# Reading an Interface: A Binder for a SUI1 Domain Protein

The target is a SUI1 domain-containing protein from Sapindales.

Target sequence: MVDLDVQIPSAFDPFSETKDSAPGAKGYVHLRVQQRNGKKCVTTVQGLREDFSYQKILKDLKKEFCCNGNVVQDKVMGKVLQLQGDQRMNVLNFLVKGKIVDKEQIKIHGF

Starting binder, the first template: SEIERIRRMLEEMIEQLEAMKDNPKEDEEKVYEINKRVFDIDMYNDAVYKDDELQRLVDETNGLVSELEDRIDEIEFLEELLRLNQ

A model of the two together, with the target as the first chain:
Amino acid sequence: MVDLDVQIPSAFDPFSETKDSAPGAKGYVHLRVQQRNGKKCVTTVQGLREDFSYQKILKDLKKEFCCNGNVVQDKVMGKVLQLQGDQRMNVLNFLVKGKIVDKEQIKIHGF
Amino acid sequence: SEIERIRRMLEEMIEQLEAMKDNPKEDEEKVYEINKRVFDIDMYNDAVYKDDELQRLVDETNGLVSELEDRIDEIEFLEELLRLNQ
Repeated sequence: MVDLDVQIPSAFDPFSETKDSAPGAKGYVHLRVQQRNGKKCVTTVQGLREDFSYQKILKDLKKEFCCNGNVVQDKVMGKVLQLQGDQRMNVLNFLVKGKIVDKEQIKIHGF
Repeated sequence: SEIERIRRMLEEMIEQLEAMKDNPKEDEEKVYEINKRVFDIDMYNDAVYKDDELQRLVDETNGLVSELEDRIDEIEFLEELLRLNQ
């Protein structure tokens, strides 16, 4: 079955048209946000190196941003960090300041 | 009711976290599993959004997870110091 599931509503596309938004996406880190229950939203961080200790990174992010978070394993996307709230800019600053990822390799996606 | 079901789930998770306080490193993976469960409940379950008591239990659960994560980090740090002094 096509994962397009053409009926993701066009105004709410959780895949953010990754082909169009991230040409040559190999090696990119993708920061996305999804709105949940009214005022709640979740930021996802996808594409960090697989050899990183995701639980330790998560603990640092939770402390630095004063938010909750989780690590999930996706069959297609690999390990993904989830953070409470819209933390896209905070994550970008953290990754760049720590020299973990070059700014040019980070893609920020909207709702 | 869905609210009562979630309340019992959160109370059970709190009991499990409290039971781990003596040696949380031994149960580290279970701490992460509980973190995933409470995160999913908080972010993706509509009943939690509408109920103050469920929010309080979510906050208590997250506090215990954070406390145990801090203790695990402390244990790992001390274990590394002991290893380096050999």

Every structure and every effect on binding described here comes from a structure prediction model, not from a laboratory measurement.

## Helix 2 of the binder, over the target's strands

Q: Imagine a mutant that differs from the template only by D42Q + N45L + D73Q. D42 is on the binder's helix 2, N45 in the loop after it, and D73 on helix 4. How would its affinity for the target compare?

A: Comparable affinity, roughly unchanged, is the prediction, so the template stays. In the template, D42 forms a salt bridge with the target's K40, and its backbone hydrogen-bonds to the same lysine. Q42 gives up both and instead hydrogen-bonds to the target's N68. D73 has salt bridges with the target's K56 and K59; Q73 keeps only a hydrogen bond to K59. Residue 45 touches nothing either way. The binder also shifts in its predicted pose, and D46 picks up contacts with K40 and Q84. Perhaps the new polar contacts make up for the lost charge pairs.

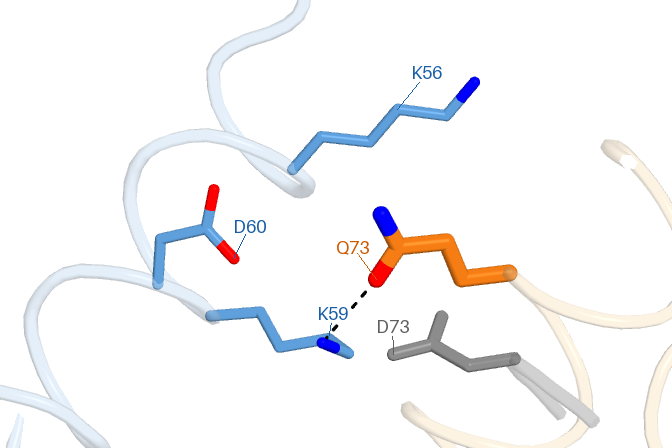
D73Q near the target's K56, K59 and D60, with the old side chain in gray, the new one in orange and the target's residues in blue. In every panel, a dashed line is a polar contact in that particular model; the text follows the consensus of the predictions, so the two can differ.

Q: D42S + V65R, the second mutation being on helix 4: keep or toss, binding-wise?

A: Toss; predicted binding worsens by a large margin, and the template stays. D42 holds its salt bridge to the target's K40, while V65 only grazes the target's K62. For the mutant, the model offers no pose worth trusting, so there are no new contacts to read. S42 cannot carry the charge that pairs with K40, and R65 brings a positive charge near a lysine. Either could contribute, and nothing here separates them.

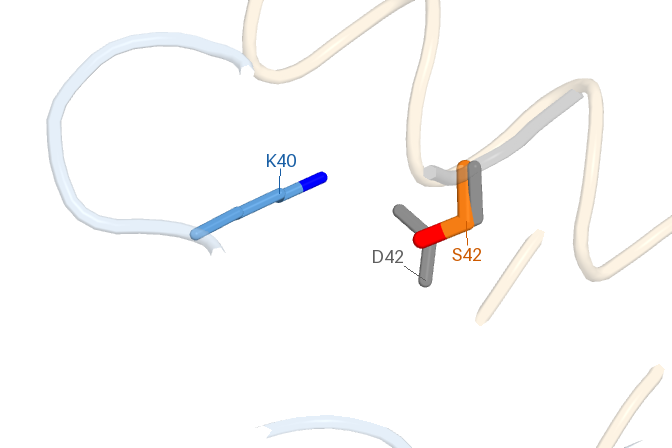
D42S near the target's K40, with the mutant laid onto the earlier design's pose.

Q: Classify the effect of Y32H + F39M, both on helix 2, on interface affinity: enhancing, neutral or detrimental?

A: Detrimental, and strongly so, according to the model; the template stays. The contacts do not explain it. H32 still rests against the target's Q55, as Y32 does. F39 lies across the target's V42, N68, G69, N70 and Q82; M39 loses V42 but reaches L83 and Q84. What M39 certainly lacks is the aromatic ring, which may be what matters here, though Y32H changes at the same time.

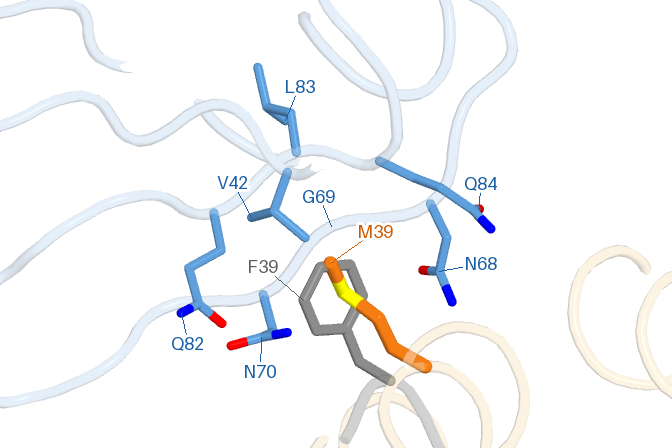
F39M near the target's V42, N68, G69, N70, Q82, L83 and Q84.

Q: Imagine a version of the template changed only by Y32E + M43S + Y44N, all on helix 2. How would its affinity compare?

A: Much lower affinity than the template, the model predicts, so the template stays. E32 keeps the contact with the target's Q55. The other two positions thin out. M43 sits against the target's V42 and Q84, and S43 makes only slight contact there. Y44 covers the target's R36 and hydrogen-bonds to Q82; N44 loses both and grazes N37. Replacing two large side chains with small polar ones probably costs contact area, but the three mutations are not tested apart.

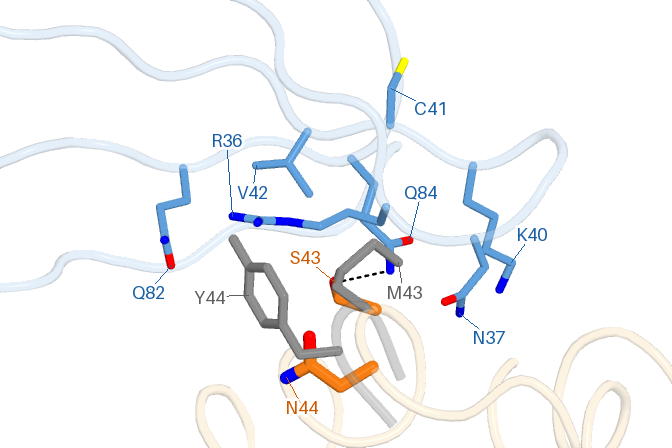
M43S and Y44N near the target's R36, N37, K40, C41, V42, Q82 and Q84.

## Around N70, K40 and the target's lysine-rich helix

Q: K36H + K50D, on helices 2 and 3: keep or toss?

A: Keep; predicted binding improves, and both mutations pass into the new template. K36 rests against the target's N70. H36 does the same and adds a hydrogen bond to it. Residue 50 has no steady contact with the target before or after. The extra hydrogen bond is the likeliest reason visible at the interface, though a contribution from K50D cannot be excluded.

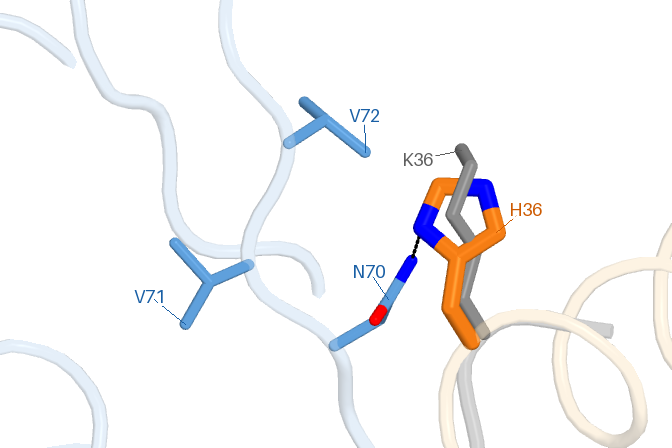
K36H near the target's N70, V71 and V72.

Q: Classify D42N + E76I, on helices 2 and 4: enhancing, neutral or detrimental to affinity?

A: Detrimental, by prediction, and the template keeps its place. N42 retains the backbone hydrogen bond to the target's K40 but loses the salt bridge. E76 has a salt bridge with the target's K56, and I76 touches nothing. D73 also loses its bridge to K56. The likely reason is less negative charge facing lysines. Q42 was tolerated earlier, but it gained a hydrogen bond to N68, and N42 finds no such replacement.

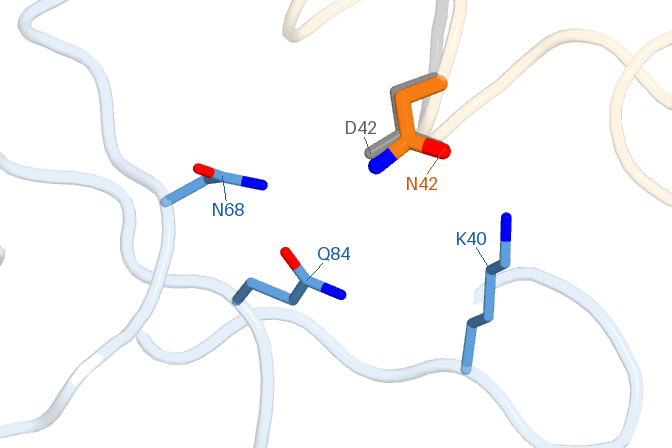
D42N near the target's K40, N68 and Q84.

Q: Imagine the template with only Y32T + N35R, both on helix 2. How would its affinity compare?

A: Far lower affinity is predicted; the template stays. Y32 leans on the target's Q55, and T32 reaches nothing. The side chain of N35 hydrogen-bonds to the target's K62 and to the backbone of G69. R35 trades these for hydrogen bonds to Q55 and N70, while the binder's D73 and E76 both lose their salt bridges to K56. Placing a positive charge in a neighborhood of target lysines is a plausible cost, alongside the lost tyrosine.

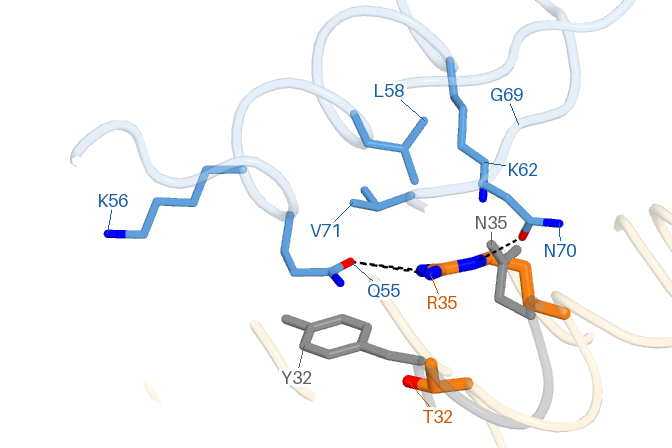
N35R and Y32T near the target's Q55, K56, L58, K62, G69, N70 and V71.

Q: M43F + E69L, on helices 2 and 4: keep or toss?

A: Toss; the model expects much weaker binding, and the template stays. F43 actually spreads over more of the target, touching R36, K40, C41 and V42, so its own contacts do not explain the loss. E69 lies against the target's K59 and forms a salt bridge with K62. L69 keeps the first contact but cannot form the second, having no charge. That is one likely part of the cost, with M43F's share unresolved.

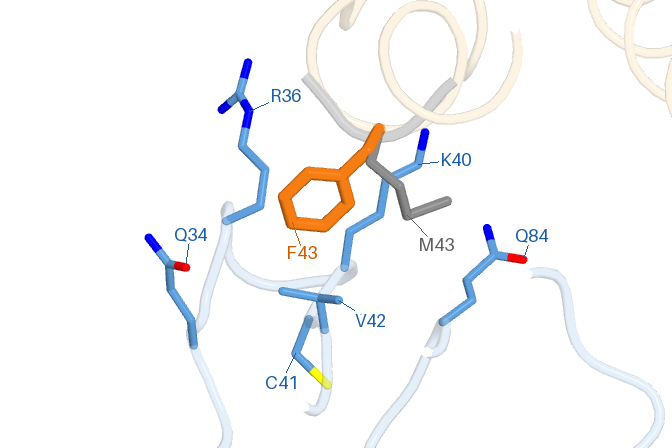
M43F near the target's Q34, R36, K40, C41, V42 and Q84.

## The K39–K40 corner and helix 4 of the binder

Q: Classify N45Y + Y49H + E76D, in the loop, helix 3 and helix 4: enhancing, neutral or detrimental?

A: Detrimental, in the model's estimate; the template stays. Residue 45 again touches nothing. Y49 brushes the target's N37, G38, K39 and K40, and H49 brushes only K40. D76 is still acidic, yet its salt bridge to the target's K56 disappears, as does the one from D73. Aspartate is shorter than glutamate, which may be why D76 falls short.

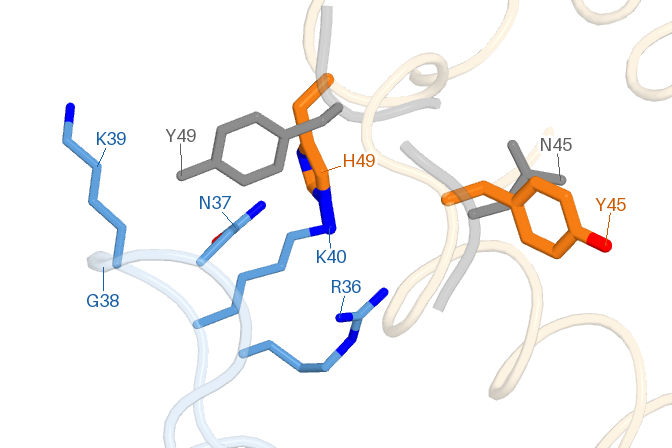
Y49H and N45Y near the target's R36, N37, G38, K39 and K40.

Q: Imagine the template changed only by N62A + S66V + D73Q, all on helix 4. How would its affinity compare?

A: Comparable affinity is predicted, so the template does not change. N62 rests on the target's N68, and A62 only skims it. S66 lightly meets the target's K63, while V66 lies against both K62 and K63. Q73 gives up the salt bridges to K56 and K59 but still contacts K56 and hydrogen-bonds to K59. Gains and losses may simply cancel.

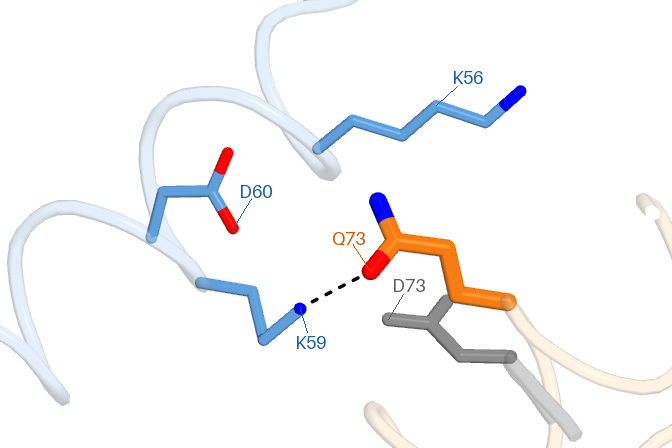
D73Q near the target's K56, K59 and D60.

Q: F39M + D42E, both on helix 2: keep or toss?

A: Toss; predicted binding is far worse, and the template stays. M39 loses the target's N70 and reaches L83 and Q84 instead. E42 is as acidic as D42, but both the salt bridge and the backbone hydrogen bond to the target's K40 are gone, leaving slight contact. The longer side chain may not suit this spot, and the missing aromatic ring at 39 may also count. The pair cannot be untangled.

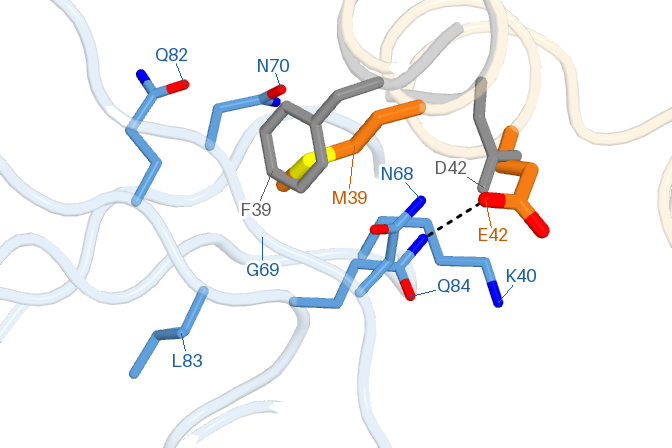
F39M and D42E near the target's K40, N68, G69, N70, Q82, L83 and Q84.

Q: Classify Y44F + N62S + E69A, the first on helix 2 and the others on helix 4: enhancing, neutral or detrimental?

A: Strongly detrimental, the model predicts, and the template stays. F44 still covers the target's R36 and adds V42, so nothing obvious is lost there. S62 only skims N68. A69 loses the salt bridge to the target's K62 and most of the contact with K59, and N35 loses its hydrogen bond to K62. The missing charge at 69 is a reasonable suspect, not a proven one.

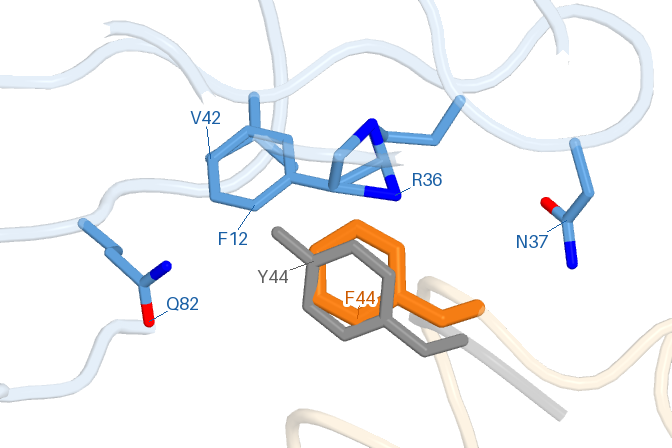
Y44F near the target's F12, R36, N37, V42 and Q82.

Q: Imagine the template with only D40Q + Y49D + D59G, on helices 2, 3 and 4. How would its affinity compare?

A: Higher affinity than the template is predicted, and all three mutations are carried into the new template. Y49 only brushes the target's N37 to K40 stretch. D49 forms salt bridges with R36 and K40 and a hydrogen bond to N37. Q40 makes light contact with N70, as D40 does, and now with Q82. Residue 59 touches nothing either way. An acid facing two basic residues is the likeliest source of the gain, though the mutations arrive together.

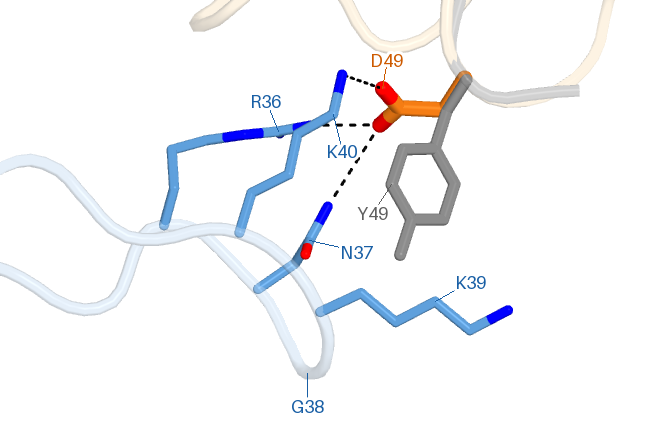
Y49D near the target's R36, N37, G38, K39 and K40.

## The R36–K40 patch and the lysines beyond it

Q: Y32H + M43D + D49S, on helices 2 and 3: keep or toss?

A: Toss; predicted binding drops sharply, and the template stays. H32 keeps the target's Q55 and adds a hydrogen bond to it. D43 gains a salt bridge with the target's R36 but leaves K40, V42 and Q84. S49 keeps only a hydrogen bond to K40, and D46 loses its salt bridge to R36. One new charge pair probably does not repay the lost nonpolar contact at 43 and the lost charge at 49.

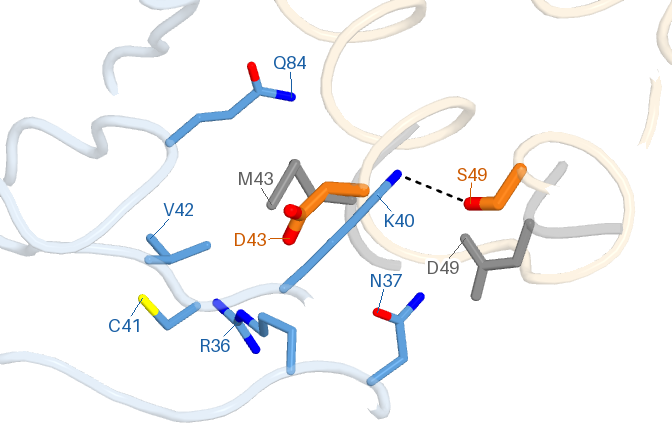
M43D and D49S near the target's R36, N37, K40, C41, V42 and Q84.

Q: Classify D46K + E76Q, on helices 3 and 4: enhancing, neutral or detrimental?

A: Detrimental, by prediction; the template stays. D46 pairs with the target's R36. K46 lies against K40 and hydrogen-bonds to Q84. Q76 keeps a hydrogen bond to the target's K56 in place of a salt bridge. The pose shifts, bringing Q40 and I41 onto the target's I8, while E28 loses its bridge to K56. A positive side chain beside a basic patch is a likely handicap.

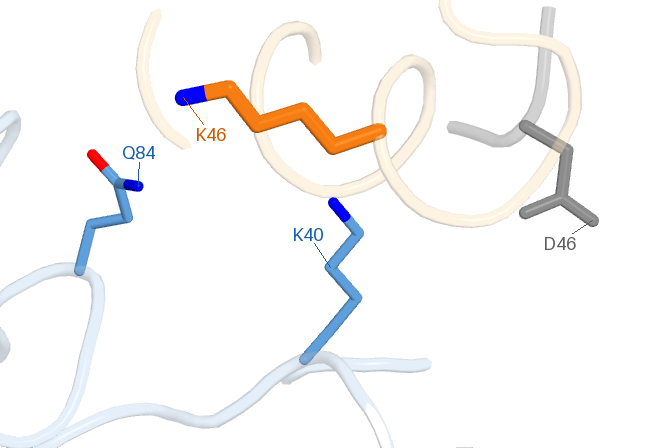
D46K near the target's K40 and Q84, with the old binder laid onto the new pose.

Q: Imagine the template with only E69Q + I72W, both on helix 4. How would its affinity compare?

A: Much lower, the model predicts, and the template stays. Q69 is close to glutamate in size and still lies against the target's K59, but the salt bridge to K62 is gone. I72 grazes K56, and W72 touches nothing. E28 and D73 also lose their salt bridges to K56. Lost charge pairing fits the result, though the bulky W72 may share the blame.

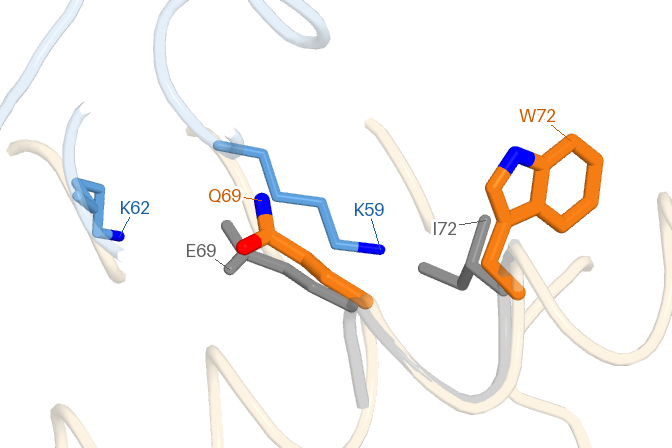
E69Q and I72W near the target's K59 and K62, with the old binder laid onto the new pose.

Q: D49N + E69K, on helices 3 and 4: keep or toss?

A: Toss; the model expects far weaker binding, and the template stays. N49 holds a hydrogen bond to the target's K40 but loses the salt bridges to R36 and K40. K69 hydrogen-bonds to Q55, yet sits close to K62, a like charge. Repulsion there, added to the lost pairing at 49, is a natural reading.

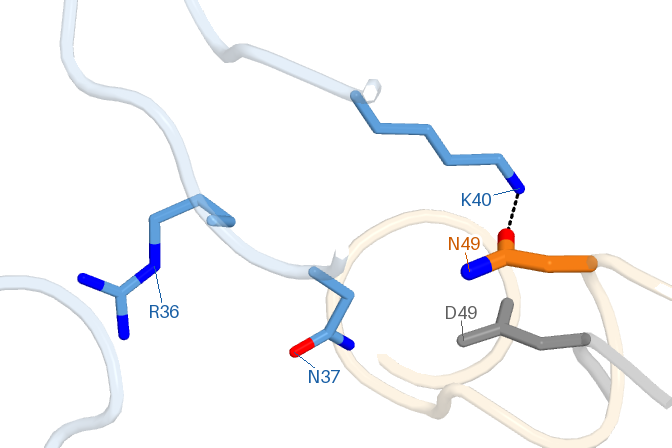
D49N near the target's R36, N37 and K40.

Q: Classify E28S + S66Y, on helices 2 and 4: enhancing, neutral or detrimental?

A: Detrimental, in the model's view, so the template stands. E28 has a salt bridge with the target's K56, and S28 reaches nothing. Y66 loses even the light touch S66 has on K63. Y32 gains contact with K59, but D70 loses its bridge to K59 and E76 its bridge to K56. The weakened charge pairing is the likely reason.

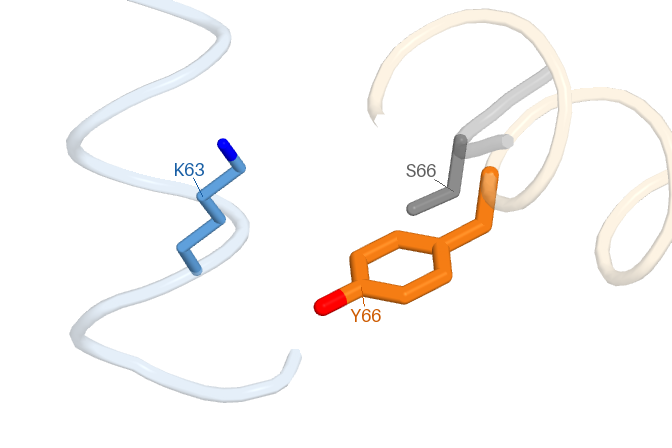
S66Y near the target's K63.

## The whole interface

The best design overall is the last template, the starting binder plus K36H + K50D + D40Q + Y49D + D59G. It is predicted to bind better than the start.

Final binder: SEIERIRRMLEEMIEQLEAMKDNPKEDEEKVYEINHRVFQIDMYNDAVDDDDELQRLVGETNGLVSELEDRIDEIEFLEELLRLNQ

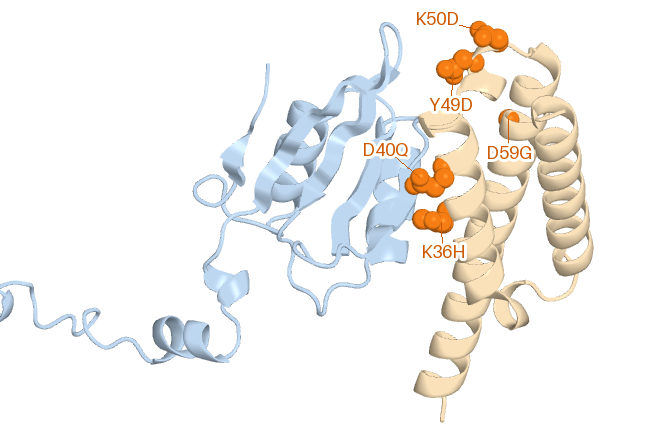
The whole final complex, with the target in pale blue, the binder in pale orange and the side chains that differ from the start as orange spheres.

## What this target wants from a binder

The predictions favor acids facing the target's basic residues. On the binder, E69 stands out: leucine, alanine, glutamine and lysine there all belong to much weaker mutants, though never alone. D49 is favored over tyrosine, and serine or asparagine there also appears only in much weaker company. E28, D46 and E76 look useful, with the same caution about grouped mutations. D42 suits K40 best as aspartate, although glutamine passes once. D73 is more forgiving, since glutamine is twice part of a mutant that holds level.

Along helix 2, the predictions favor keeping Y32, F39, M43 and Y44 as large side chains, aromatic at 32, 39 and 44 and nonpolar at 43. Even similar replacements such as F39M, M43F and Y44F occur only in much weaker mutants, and contacts alone do not say why. N35 looks best left as asparagine, and histidine at 36 suits N70.

What to avoid, on this evidence, is positive charge near the target's lysines and R36, and small polar residues where helix 2 needs bulk. Positions that touch nothing, such as 45, 50 and 59, offer no contact-based lesson.